Mutating a minibinder against ribosomal protein bS20

The target was the bacterial small ribosomal subunit protein bS20: MANHKSAIKRNRQNEKKYERNKAYRTIVKNAIKNVTTEIEAANKDGATLAMKQAEKAISRVASKGVLHKVAASRKISGLAKKVHQLVSAG

The starting design was a helical minibinder of 63 residues: SREMIEDQADFIRSTLDELAENGVDPALIARLRREVDEAEAAGDYERVRRLSPEAMTIFLALP

A model of the two together, with the target as the first chain:
């Protein structure tokens, strides 16, 4: 009954959480794109660094519950395979 | 290529926007935005590429 202001505050907190989770998903998407971009440029050093950062970013965002852990593992494994092929020259 | 420079610059700017929302020092954010703008205007892909991991390093250091 006395919770009208509490309900409004909770709705604002939910909106902030939703926008922050969306921003985390955007950061992961862009980190993955950065790996792909370096692979397409055949930049071995750049791809290695981008991959290391993407793994950390995906793991951090997954630990916050924003990403499904199985989907994160699949994306990491797919990217790591491509970077390995590039770095190994074959 | 100019398209690759623009894509990387946009990625960095998106990351900087998130850093600003997480309370990272506004002076640091402003400096990195200026460096991205200058590198993109110069067509300096290598410089833009190096700014990407700098922005990501700061993001990964957030609590």
């Amino acid at each position: 009954m006395a919770n009208h202001k509490s309900a409004i505050k909770r709705n604002r907190q939910n909106e902030k959480k939703y926008e922050r989770n969306k921003a985390y998903r955007t950061i992961v998407k862009n980190a993955i794109k950065n790996v792909t971009t370096e692979i397409e440029a055949a930049n071995k050093d750049g791809a290695t660094l981008a991959m290391k950062q993407a793994e950390k970013a995906i793991s951090r965002v997954a630990s916050k519950g924003v990403l499904h852990k199985v989907a994160a593992s699949r994306k990491i494994s797919g990217l790591a395979k491509k970077v390995h092929q590039l770095v190994s020259a074959g | 290529s100019r398209e690759m420079i623009e894509d990387q610059a946009d990625f960095i700017r998106s990351t900087l926007d998130e850093l600003a929302e997480n309370g990272v020092d506004p002076a640091l954010i402003a400096r990195l935005r200026r460096e991205v703008d200058e590198a993109e205007a110069a067509g300096d892909y290598e410089r833009v590429r190096r700014l990407s991991p700098e922005a990501m390093t700061i993001f990964l250091a957030l609590p």

The site was a largely helical surface of the target, running from Arg20 to Val61 and mixing hydrophobic, polar and charged side chains. Every structure and binding outcome here came from computation, not from experiment. Each design carried one mutation and was compared with the template, the best design up to that point. The starting design, our first template, could not be placed on the target with confidence.

Design 1. We began with L60M, in the binder's third helix, where Leu60 had no contacts we could trust. The thing to know about L60M is that it weakened the predicted interaction. The variant could not be placed either, so the structures offered no explanation.

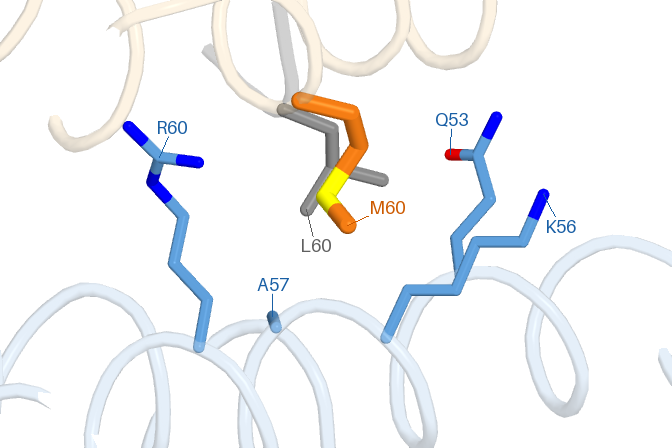
L60M near target Gln53, Lys56, Ala57 and Arg60, with the old side chain in gray, the new one in orange and target residues in blue. Here and below, any dashes link polar atoms that lie close in one sampled model; the text follows the consensus of the predictions, so the two can differ.

Design 2. T57A removed a hydroxyl group from the same helix, at a threonine with no known partner. As a result, predicted affinity was neither gained nor lost. The binding mode stayed uncertain, and we kept the template.

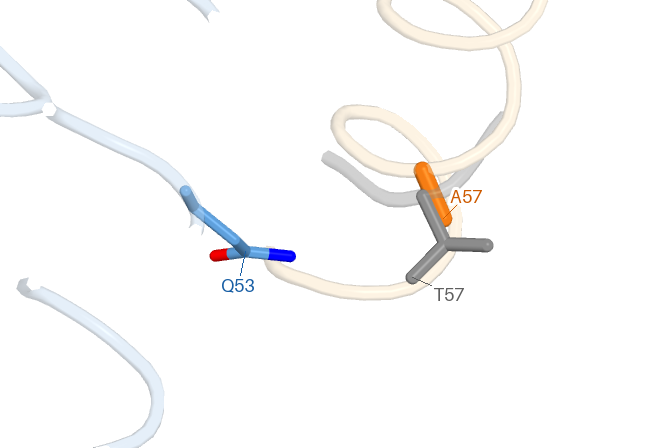
T57A, shown with target Gln53.

Design 3. L60I moved the branch point of Leu60, whose contacts were still undefined, closer to the backbone. With isoleucine in place, the binder was predicted to bind about as before. Similar size and hydrophobicity may explain that, although a tie between unplaced designs was thin evidence.

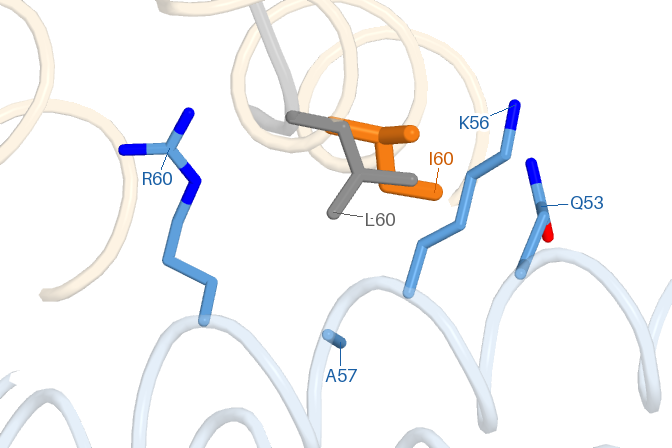
L60I, shown with target Gln53, Lys56, Ala57 and Arg60.

Design 4. R49Y replaced a positive charge in the third helix, as yet without an assigned partner, with an aromatic ring. In terms of predicted binding, this was a step backward. The charge may have mattered, but no reliable complex emerged to show why.

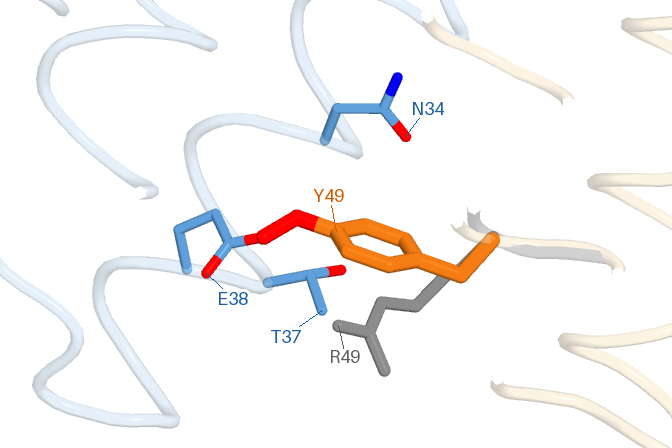
R49Y with target Asn34, Thr37 and Glu38, the old binder laid onto the new pose.

Design 5. P53H exchanged a third-helix proline, also without established contacts, for a polar ring. When the binder took on P53H, its predicted engagement was essentially preserved. Its position remained unresolved, so simply removing the proline did not appear to be enough.

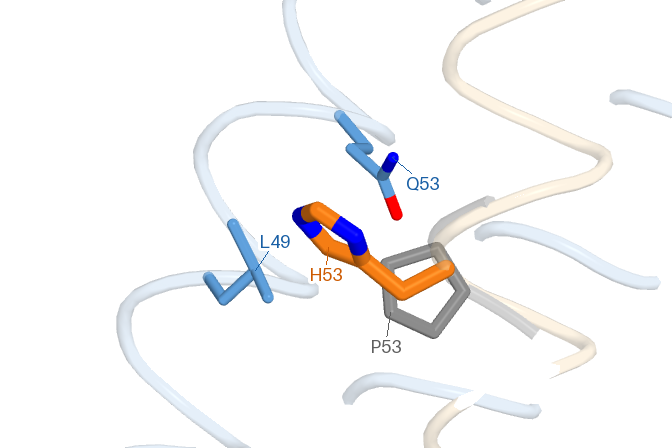
P53H, shown with target Leu49 and Gln53.

Design 6. Q8I put a hydrophobic side chain in the first helix, where we could not say what Gln8 touched. The variant was little different from the template in predicted binding. It too lacked a dependable placement, and the starting sequence remained our template.

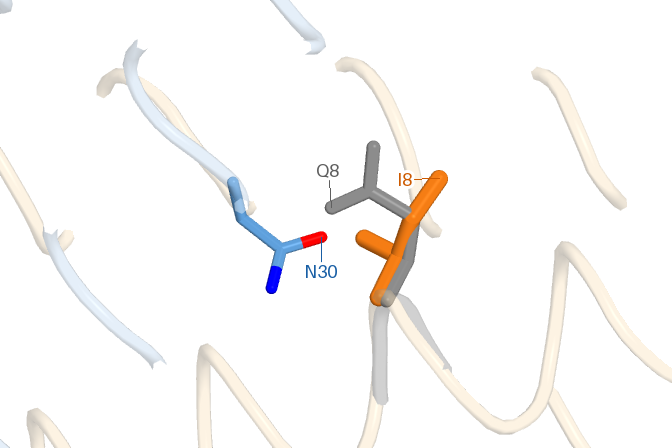
Q8I with target Asn30, the old binder laid onto the new pose.

Design 7. S52N replaced a third-helix serine, again with no defined contacts, with an amide. The mutation strengthened the predicted interaction, and the complex could now be modelled with confidence. Asn52 lay against target Asn34 and hydrogen-bonded to it. Asparagine reaches farther than serine and can both donate and accept hydrogen bonds, which probably helped fix the binder's position. This became the template.

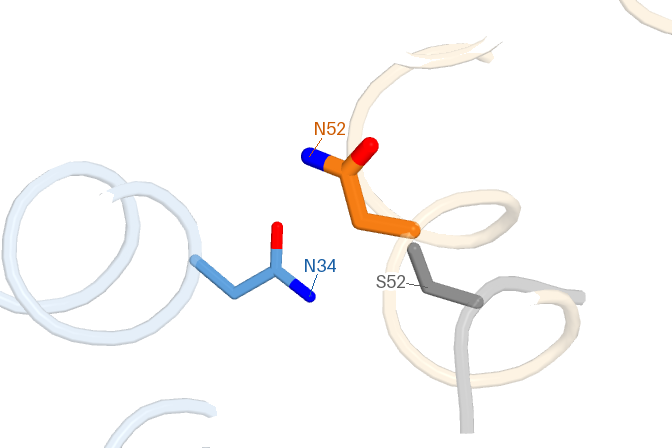
S52N, shown with target Asn34.

Design 8. R49K changed an arginine that we could now see resting against target Thr37, Glu38 and Asn43, with a salt bridge to Glu38. As a result, predicted affinity was lost, and so was the reliable placement. Lysine kept the charge, which suggested that arginine's reach and its flat guanidinium group mattered as well.

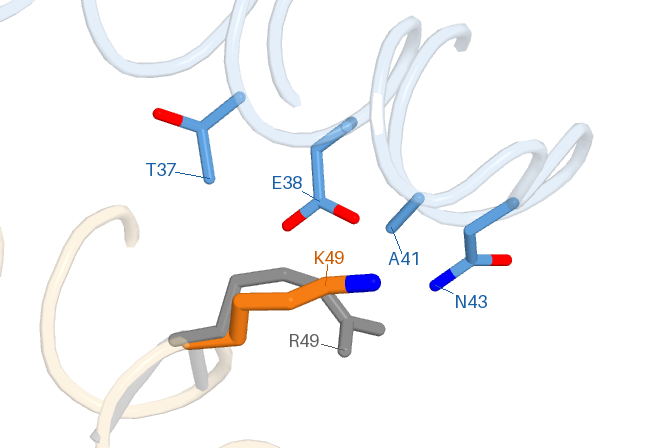
R49K with target Thr37, Glu38, Ala41 and Asn43, the variant laid onto the earlier design's pose.

Design 9. F59V shortened a third-helix residue that contacted target Tyr24, Ile27, Ala57 and Arg60, with a backbone hydrogen bond to that arginine. With valine there, the binder was predicted to bind far more loosely, and its position became uncertain. Valine was presumably too small to cover the largely hydrophobic patch that the ring had spanned.

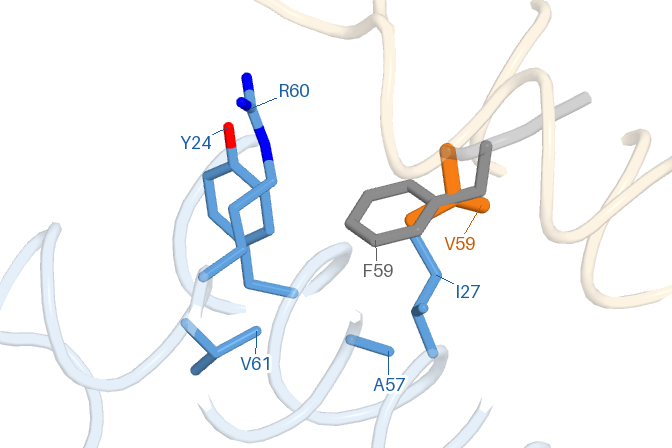
F59V, shown with target Tyr24, Ile27, Ala57, Arg60 and Val61.

Design 10. F11Y added a hydroxyl to a first-helix ring that lay against target Asn30 and Lys33. In terms of predicted binding, it was neither a gain nor a loss. Tyr11 kept both partners, although binder Gln8 lost its contact with target Thr37. These polar neighbours apparently accepted either ring, and we kept Phe11.

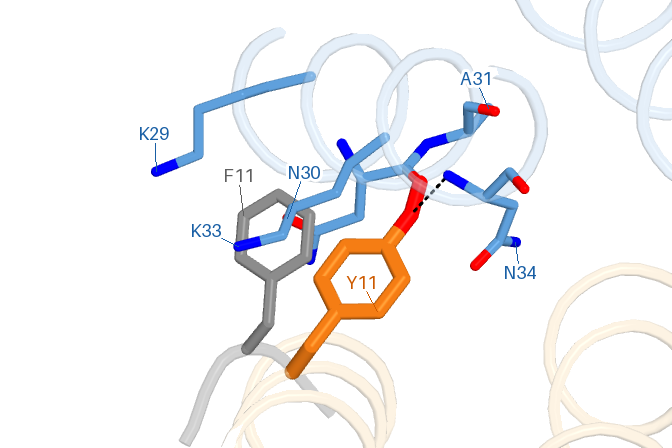
F11Y, shown with target Lys29, Asn30, Ala31, Lys33 and Asn34.

Design 11. L19K introduced a charge in the first helix, where Leu19 only grazed target Ile27. Once the binder took on L19K, its predicted engagement was impaired, and no trustworthy complex remained. So light a contact hardly explained that. A charge beside a hydrophobic patch may have been costly, or the leucine may have supported the binder's own fold.

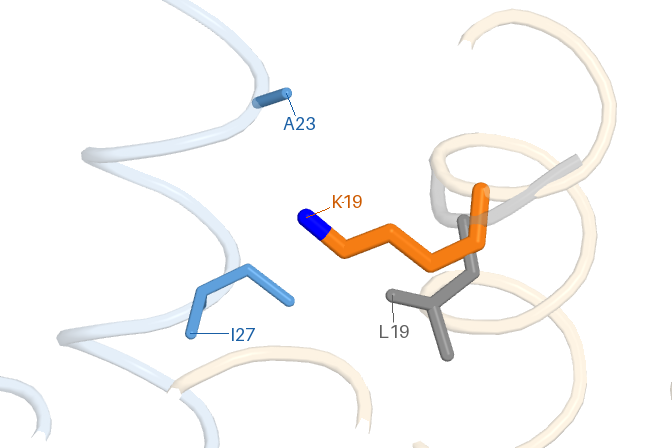
L19K with target Ala23 and Ile27, the variant laid onto the earlier design's pose.

Design 12. We returned to L60M, now with Asn52 present. Binder Leu60 nestled against target Gln53, Lys56 and Ala57 and made a backbone hydrogen bond to target Arg60. The variant was predicted to be a much weaker binder than the template, and could no longer be placed. Methionine is hydrophobic too, so its longer, unbranched and more flexible shape was the likely problem.

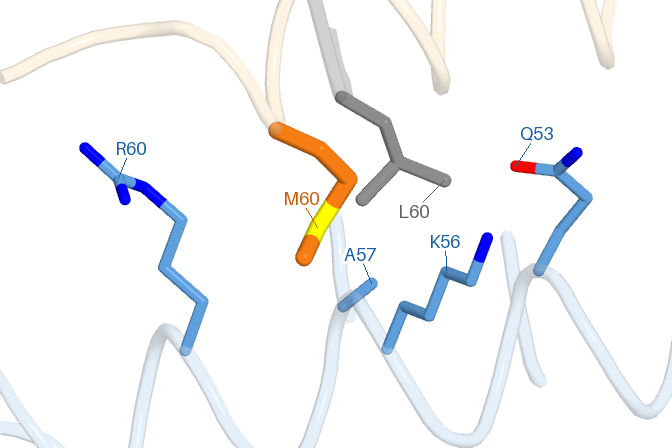
L60M on the Asn52 template, shown with target Gln53, Lys56, Ala57 and Arg60.

Design 13. E18F replaced a first-helix glutamate that touched target Ala23 and Thr26. The thing to know about E18F is that it greatly strengthened the predicted interaction. Phe18 kept Ala23, gave up Thr26 and reached Tyr24 and Ile27, which binder Phe59 also contacted. A ring probably buried this hydrophobic surface much better than a carboxylate could. We carried Phe18 forward alongside Asn52.

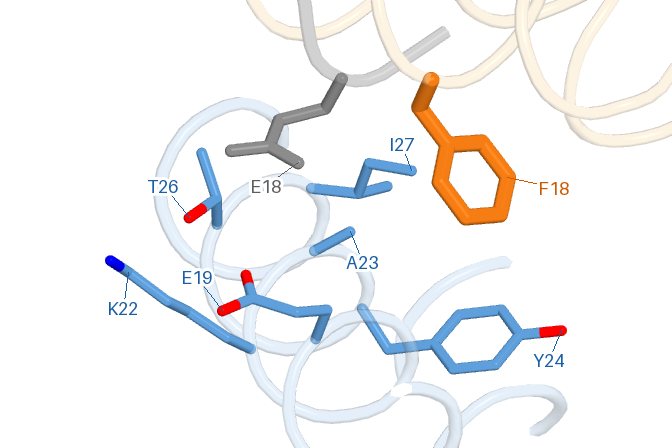
E18F, shown with target Glu19, Lys22, Ala23, Tyr24, Thr26 and Ile27.

Design 14. L60Q put a polar amide where Leu60 met target Gln53, Lys56, Ala57 and Arg60. As a result, a great deal of predicted affinity was lost. Gln60 retained only Lys56, and the binder shifted. Binder Phe11 came away from target Lys33, Asn52 lost its packing against Asn34, and Met56 left Ala31. The leucine's fit seemed to help seat the whole interface.

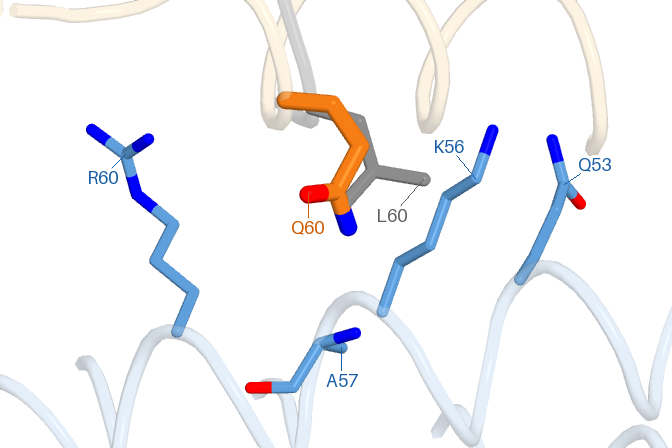
L60Q, shown with target Gln53, Lys56, Ala57 and Arg60.

Design 15. Y45F removed the hydroxyl from a third-helix tyrosine that just brushed target Thr37. With this mutation, the binder was predicted to bind much as before. Phe45 made fuller contact with Thr37, but that peripheral contact apparently counted for little. The template was unchanged.

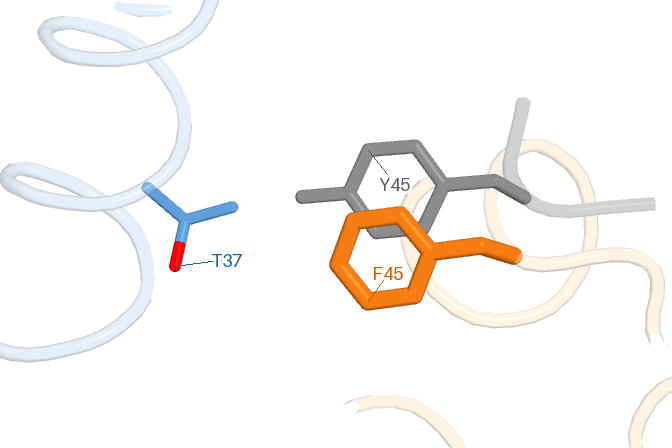
Y45F, shown with target Thr37.

Design 16. T57Q lengthened binder Thr57, which hydrogen-bonded to target Gln53. In terms of predicted binding, it was no real advance or setback. Gln57 lost the hydrogen bond and only skimmed Gln53. Together with the earlier alanine result, this suggested that the bond was dispensable, perhaps because water could replace it. We kept the threonine.

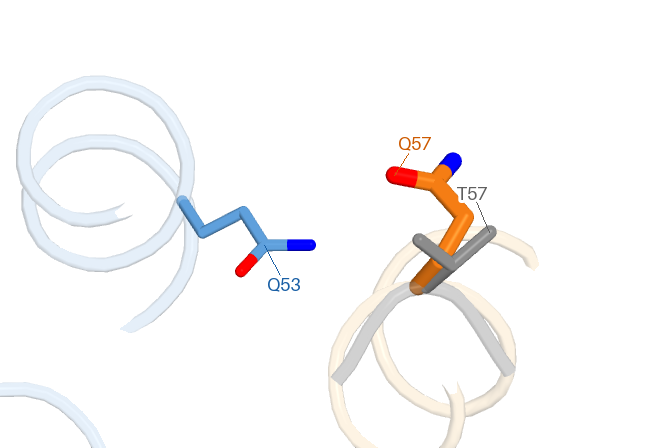
T57Q, shown with target Gln53.

Design 17. L60M came up again, this time with Phe18 present and Leu60 still against target Gln53, Lys56 and Ala57, its backbone bonded to Arg60. Predicted engagement was severely impaired, and the placement again became unreliable. The added ring in the first helix evidently could not make up for what was probably a poor fit here.

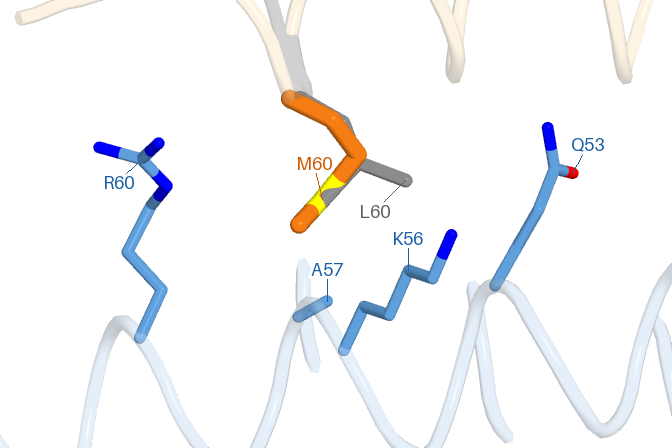
L60M on the Phe18 template, shown with target Gln53, Lys56, Ala57 and Arg60.

Design 18. P53F replaced binder Pro53, which touched target Leu49 and made a backbone hydrogen bond to target Gln53. The variant was predicted to be a far stronger binder than the template. Phe53 kept both interactions and extended to Glu38 and Ala50. Binder Phe11 also picked up target Lys29, while Asn52 lost its packing against Asn34 but still hydrogen-bonded to it. The large nonpolar ring probably filled space that proline had left open. Histidine had brought no benefit, but it was more polar and had been tried before the binder had a settled position. This became the template.

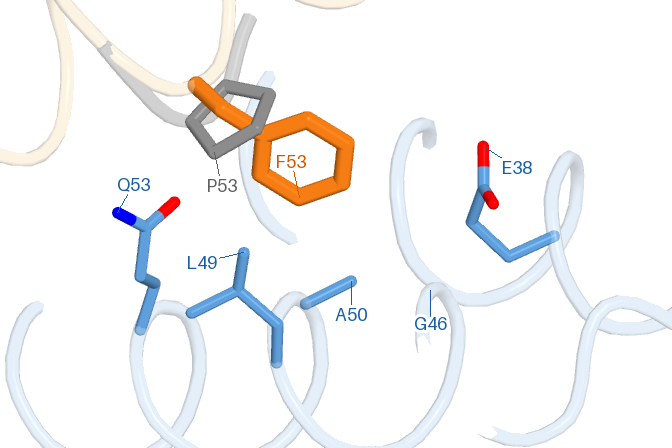
P53F, shown with target Glu38, Gly46, Leu49, Ala50 and Gln53.

Design 19. R49N shortened and neutralized binder Arg49, which lay against target Glu38 and formed a salt bridge with it. The mutation greatly weakened the predicted interaction. Asn49 scarcely reached Thr37 and Glu38, and the salt bridge was gone. Elsewhere, binder Thr15 gained a hydrogen bond to target Asn30 and Phe53 a contact with Asn34, but these did not compensate. As with tyrosine and lysine, the likely cost was losing arginine's particular pairing with Glu38.

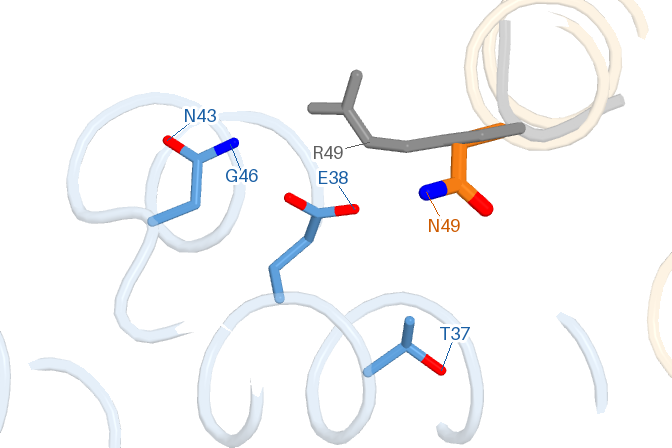
R49N, shown with target Thr37, Glu38, Asn43 and Gly46.

The best design overall was design 18, which combined S52N, E18F and P53F. It had a confidently modelled interface and was predicted to bind far better than the start: SREMIEDQADFIRSTLDFLAENGVDPALIARLRREVDEAEAAGDYERVRRLNFEAMTIFLALP

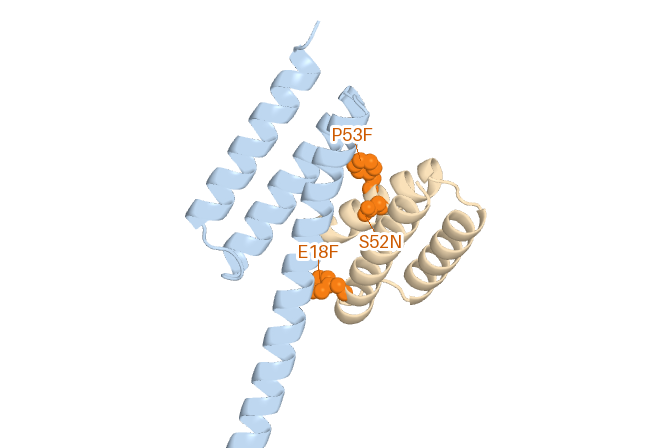
The final complex, with the target in pale blue, the binder in pale orange and side chains that differ from the start as orange spheres.

So what did this target want? The predictions favored large hydrophobic rings on two patches. Binder Phe18 and Phe59 shared the surface around target Tyr24 and Ile27, while Phe53 covered target Leu49 and Ala50. Binder Met56, never mutated, lay between them against target Ile27, Ala31 and Gln53. Beside target Lys56 and Ala57, binder position 60 favored the branched hydrophobic side chain of leucine. Isoleucine was tolerated there, but was tried only in the unplaced starting design.

The predictions also favored specific polar partners: arginine at binder position 49 for target Glu38, and asparagine at 52, which ended up hydrogen-bonded to target Asn30 and Asn34. The backbones of binder Phe59, Leu60 and Leu62 added hydrogen bonds to target Arg60. There was more freedom at binder positions 11 and 45, which took either phenylalanine or tyrosine, and at 57.

The changes to avoid, by these predictions, were shrinking Phe59, putting methionine or glutamine at 60, placing lysine at 19, and replacing Arg49, even with another positive charge.